User: The target is CENP-V/GFA domain-containing protein: MTTETYKGSCHCGAVRFEVRTALTPAGRCNCSLCRRKGALMTPMIDVADVKIVSGEESLTLYQFNTRTAKHYFCKHCGIYPFHQTRKAPNLWRANIGCLDGVDPYALEAGVADGASLSVLEDA

The starting antibody Fv is: VH: EVQLVQSGAEVKKPGESLKISCKGSGYTLDNGYMGWVRQMPGKGLEWMGDIYLENSETYYSEKFKVQVTISADKSISTAYLQWSSLKASDTAMYYCARTPLGFPGALWYWGQGTLVTVSS VL: DIVMTQTPLSLSVTPGQPASISCRSSQSLLDSKGYNKLHWYLQKPGQSPQLLIYEASDRYEGVPDRFSGSGSGTDFTLKISRVEAEDVGVYYCMQSIERPYTFGQGTKVEIK

Computed backbone of the complex, before any changes:
């Protein structure tokens, strides 16, 4: 509920960012990608509240299924800092584990249903 | 490393058309704005307009609105600035500049500039 | 349009001495989220502009800490604690609170 500004980074520090967000309800998606990355994500964030402070050249993009969602990883350390959601291009989520001063294990997680998504689906 | 590479210098006559380009590399995000900035000889910087790369929405400064067209082809990470009919007063250096996500209008990465000379 | 006024328009500085450049806007540059949408650039002779300070006070990566920005609302200052030969050029402030974005007139900094 409380919206605050958090600084965040990947593990190696190459990607640094800031988000203005609430931490709850926190969640995980059960789609094939999300079950593998295991990240606890913020609620949806308007893109105006997401700032890439440095290291956009260190991001790599992954898309699957409809190729609507845009999943970003640090190309050096593999950490998943944020994504652009499938719902709308202006709605993003950040990996709570990347946020400074936040313990993701102290938060309760919800589950978003994405299990029907296919890696092979036409874009 | 993020790089913006602009097309080469142009020497033109009044009334001719021109399209100059700005190609970006070194990033995978297609969110953000590509802006164009004019610098007339010996003068300061003037923001001309920008384009949001994701959806090609454009905004023009009123001064430039009917004089130029801003466009983009995101499949090749390239933005364009074009004139249908150049005037001698269009002689200037033209820079493109990229605004990363979360900093609309903050021009972080700059191209090397394209000198456009329009003379009879 | 928001008018950005820089003072002085020209500054001649002895190497190693401080320099200060003022930028005043015709409207507040503070957005609803508490960010000042004011940025500082340096254009060295024959080069493209380069970002020094974003959002009034944050140094861009790689910018030496002798550069600092301060201010809020309508009044902003760029300070160089000790001017070096490589700092010569024209300094611009720019607002990004609303389109069309606008630059100050520029402040030419020279070494005397």

Advisor: All structures and binding effects here come from computation, not measurement.

User: Numbering each chain sequentially, what does heavy L29K do?

Advisor: Heavy L29, in CDR-H1, rests against target L59 and Y72. With lysine, predicted affinity decreases. No reliable pose emerges, but a charge probably suits this hydrophobic patch poorly.

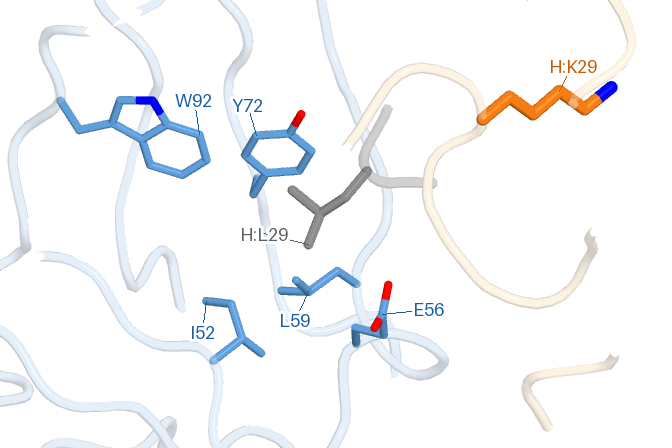
Heavy L29K, overlaid on the parent's pose near target L59 and Y72, with the old side chain gray, the new one orange and target residues blue. Each close-up shows one of several predicted models, with close polar atoms joined by dashes; a bond that most other predictions lack is treated as absent in the text.

User: What about heavy L101P?

Advisor: Heavy L101, in CDR-H3, nestles among target V47, V50, I52 and W92 and makes a backbone-to-backbone hydrogen bond with I52. The predicted effect is negative. The pose is uncertain, though proline may cover less of this nonpolar surface.

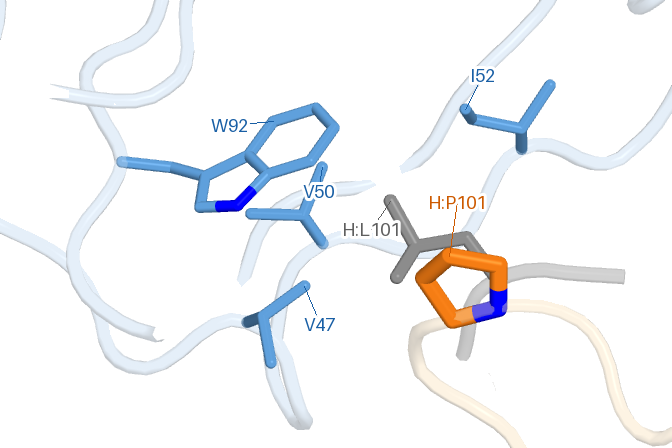
Heavy L101P beside target V47, V50, I52 and W92.

User: And heavy L101E/light K33H?

Advisor: Besides that leucine, this replaces light K33 in CDR-L1, which touches target R20 and forms a salt bridge with D49. Computed binding goes down. The design cannot be placed reliably; charge in a nonpolar patch or loss of the salt bridge could be responsible.

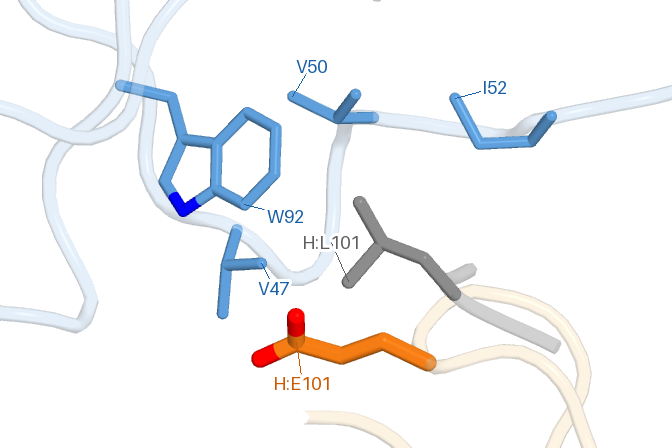
Heavy L101E, overlaid on the parent's pose near target V47, V50, I52 and W92.

User: How does heavy T28V fare?

Advisor: Heavy T28, in CDR-H1, hydrogen-bonds to the backbone of target L59. Predicted affinity increases, and this design becomes the parent. Valine lies against target L59, T60, L61 and Y72, while heavy E54 in CDR-H2 gains contact with target P89. Swapping a hydroxyl for a methyl likely suits this largely hydrophobic surface.

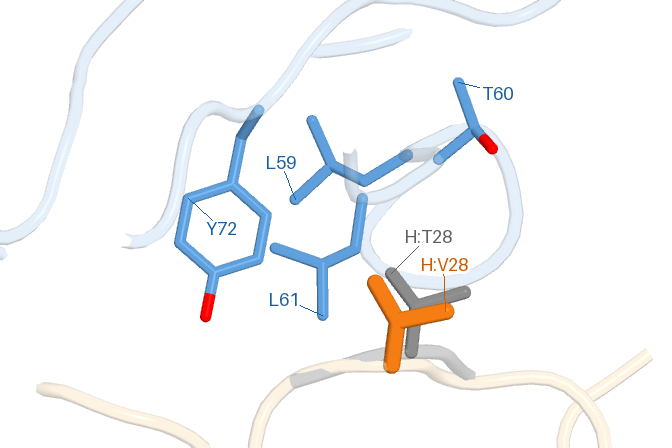
Heavy T28V beside target L59, T60, L61 and Y72.

User: What happens with heavy N31F?

Advisor: In this parent, heavy N31 of CDR-H1 only grazes target V47, Y72, Q84, P89 and W92. The design is a poorer predicted binder. Phenylalanine meets target V47, P89 and W92, but heavy E54 loses P89, so the ring may displace a useful neighbor.

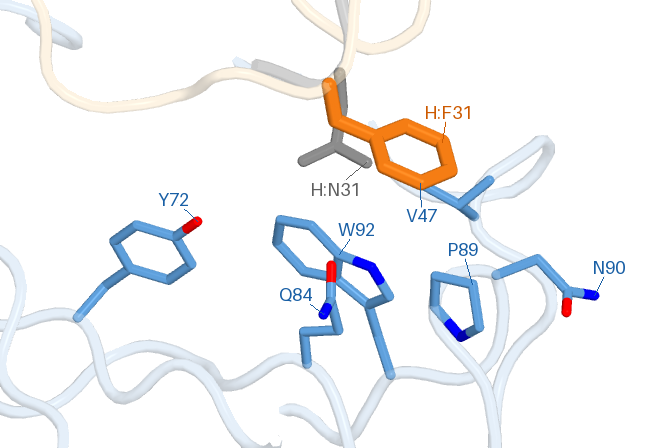
Heavy N31F beside target V47, P89 and W92.

User: And heavy F103W?

Advisor: Heavy F103, in CDR-H3, sits against target K51 and V53. Predicted affinity decreases. Tryptophan keeps K51 and hydrogen-bonds to the target I52 backbone, but leaves V53. Light Y35 also loses target K51, and light K33 its hydrogen bond to the target A48 backbone, suggesting that the larger ring disturbs the neighboring loop.

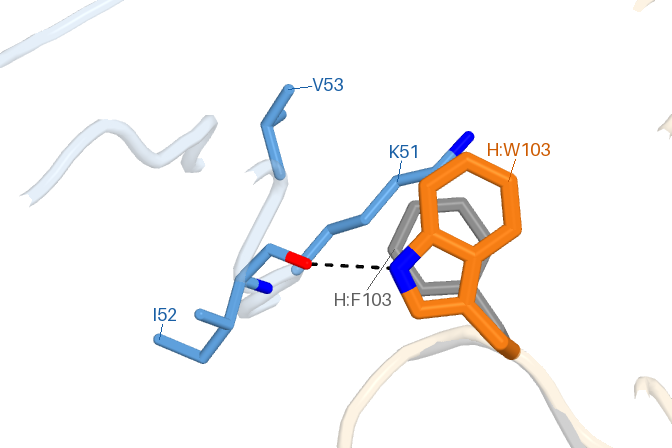
Heavy F103W beside target K51, I52 and V53.

User: What does heavy L101P/light Y35K do?

Advisor: Heavy L101 covers its hydrophobic patch, and light Y35, in CDR-L1, leans on target K51. This design is less likely to bind, by the model. Proline retains only target I52, backbone bond included, and light K33 loses its bond to target A48. The new lysine sits near target K51, so repulsion may compound the reduced packing.

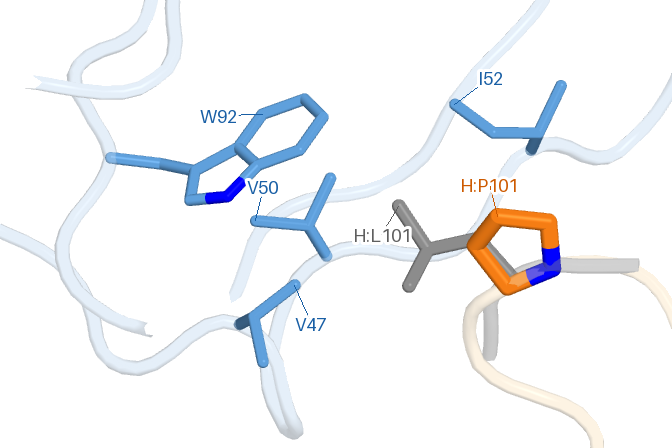
Heavy L101P with target V47, V50, I52 and W92.

User: What about heavy L29H?

Advisor: Heavy L29 touches target E56, L59 and Y72 in the parent. Computed binding is about the same, so the parent stays. Histidine loses L59 but keeps the others and hydrogen-bonds to E56. Heavy N31 gains target V47, and target E56 trades contact with heavy Y27 for a bond to the heavy L101 backbone. Gains and losses plausibly cancel.

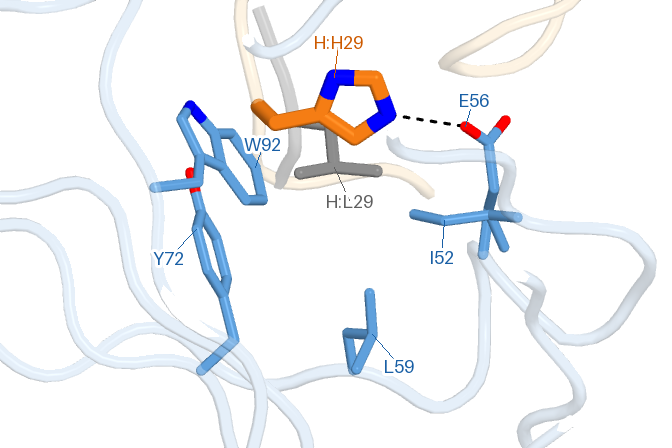
Heavy L29H beside target E56, L59 and Y72.

User: And heavy L101D?

Advisor: This replaces the leucine contacting target V47, V50, I52 and W92. The predicted effect is strongly negative. There is no dependable pose, but burying a short, charged side chain there is probably costly.

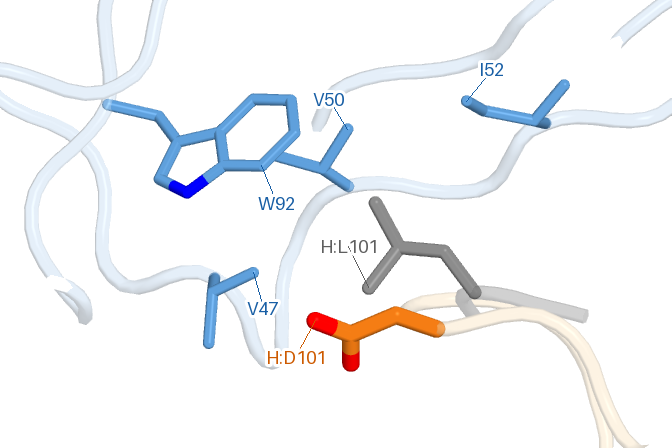
Heavy L101D, overlaid on the parent's pose near target V47, V50, I52 and W92.

User: How does heavy V28S/L101I fare?

Advisor: Heavy V28 contacts target L59, T60, L61 and Y72, and heavy L101 the patch around target I52. Computed binding goes down sharply, leaving no trustworthy pose. Serine may give up hydrophobic contact and isoleucine's branching may fit poorly, but their effects cannot be separated.

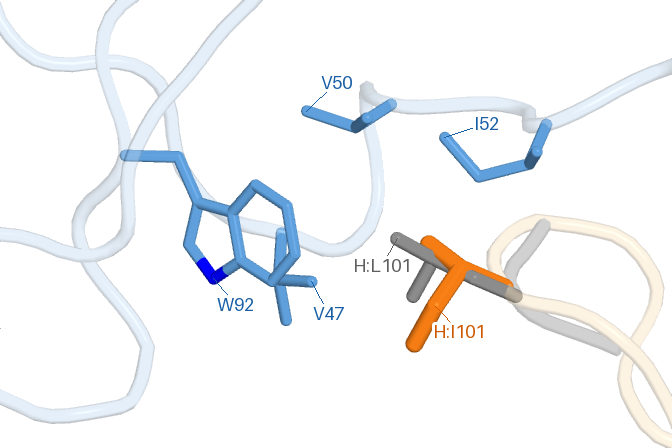
Heavy L101I beside target V47, V50, I52 and W92.

User: What happens with heavy D30T/G32Y?

Advisor: Both lie in CDR-H1, where heavy D30 forms a salt bridge with target K70 and heavy G32 has no steady target contact. The design is a better predicted binder and becomes the parent. Threonine hydrogen-bonds to K70, which now pairs with heavy E54. The heavy L101 backbone bonds to target E56, while heavy Y27 loses its packing there and light K33 its bond to target A48. Heavy Y32 makes no lasting target contact but might shape the loop; neither substitution can take sole credit.

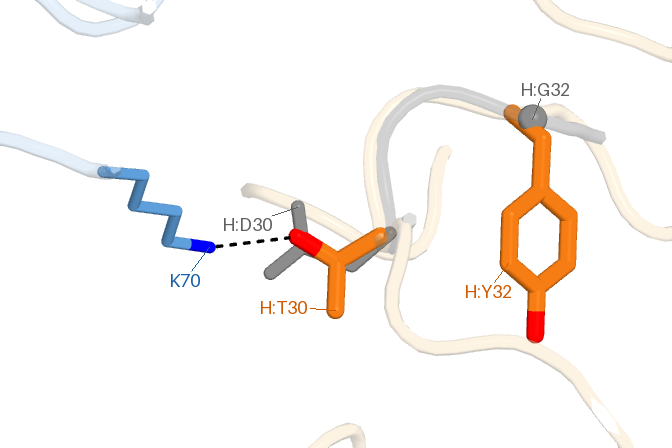
Heavy D30T/G32Y with target K70.

User: What does heavy N31F do in this parent?

Advisor: Heavy N31 now hydrogen-bonds to target Q84 and touches W92. Predicted affinity again decreases. Phenylalanine contacts target K70, Q84, P89 and W92, and heavy G102 gains a backbone bond with target V50. The Q84 hydrogen bond is gone and the ring may be too bulky, but the contacts do not clearly explain the result.

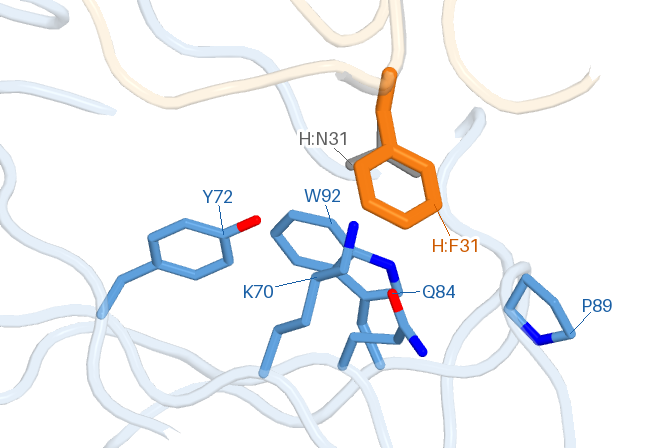
Heavy N31F beside target K70, Q84, P89 and W92.

User: And heavy Y27S/L101P?

Advisor: Heavy Y27, in CDR-H1, only brushes target E56; heavy L101 covers its patch and bonds through its backbone to target I52 and E56. The predicted effect is positive, making this the parent. Serine touches and hydrogen-bonds to E56, while proline keeps only the I52 packing and backbone bond. Heavy framework V2 gains target E56, and heavy N31 gains target V47 but loses its Q84 bond. Since proline was unfavorable earlier, serine or the previously changed CDR-H1 may compensate for it.

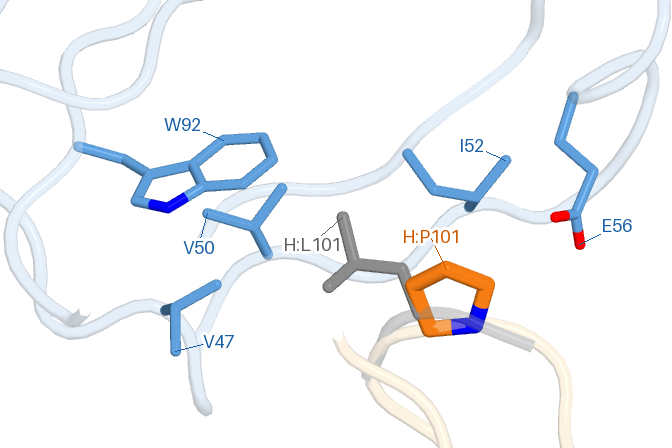
Heavy L101P beside target V47, V50, I52, E56 and W92.

User: What about heavy P101I/light Y35K?

Advisor: Heavy P101 holds target I52, and light Y35 skims target T5, E18 and K51. Computed binding goes down. Isoleucine touches I52 without the backbone bond, lysine sits near K51, and heavy V2 loses target E56. The missing bond and like-charge repulsion could both contribute.

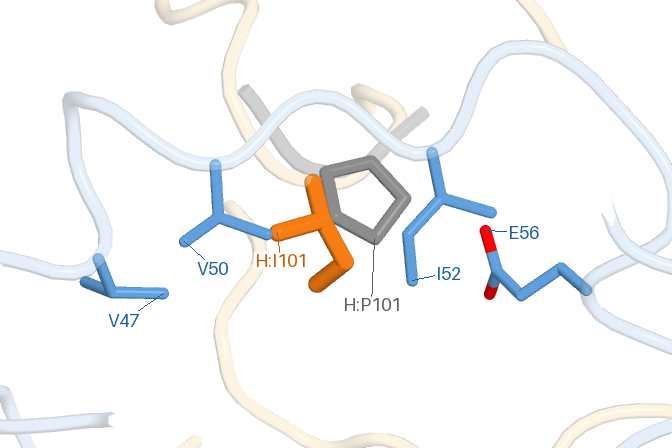
Heavy P101I beside target V47, V50, I52 and E56.

User: Which design is best overall, and what does this target want?

Advisor: Heavy Y27S/T28V/D30T/G32Y/L101P, a far better predicted binder than the start: VH: EVQLVQSGAEVKKPGESLKISCKGSGSVLTNYYMGWVRQMPGKGLEWMGDIYLENSETYYSEKFKVQVTISADKSISTAYLQWSSLKASDTAMYYCARTPPGFPGALWYWGQGTLVTVSS VL: DIVMTQTPLSLSVTPGQPASISCRSSQSLLDSKGYNKLHWYLQKPGQSPQLLIYEASDRYEGVPDRFSGSGSGTDFTLKISRVEAEDVGVYYCMQSIERPYTFGQGTKVEIK

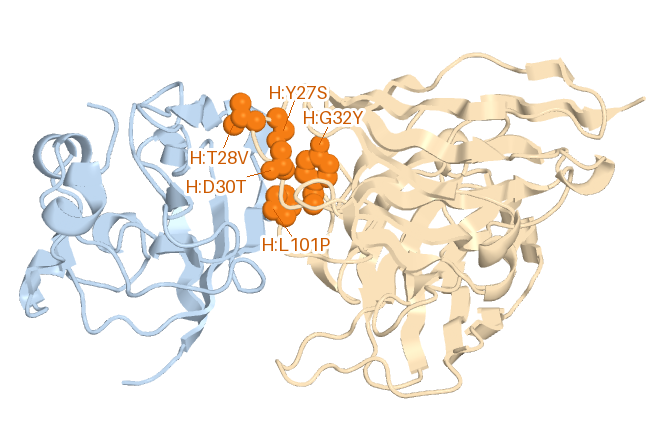
The final complex, with the target pale blue, the binder pale orange and side chains that differ from the start as orange spheres.

The predictions favor hydrophobic side chains at heavy 28 and 29 against target L59 and Y72, though histidine is tolerated at 29. They favor polar partners for the target's charges: heavy S27 and R98 for E56, heavy T30 and E54 for K70, and light K33, E55 and E61 for D49, K51 and R16, respectively. Heavy 101 does best with a nonpolar residue that keeps the backbone bond to target I52: leucine, or proline alongside the changed CDR-H1. Phenylalanine suits heavy 103, against target K51 and V53.

They disfavor lysine at heavy 29, acids at heavy 101, phenylalanine at heavy 31 and tryptophan at heavy 103. Lysine at light 35, beside target K51, also looks unfavorable, though it appears only in paired substitutions.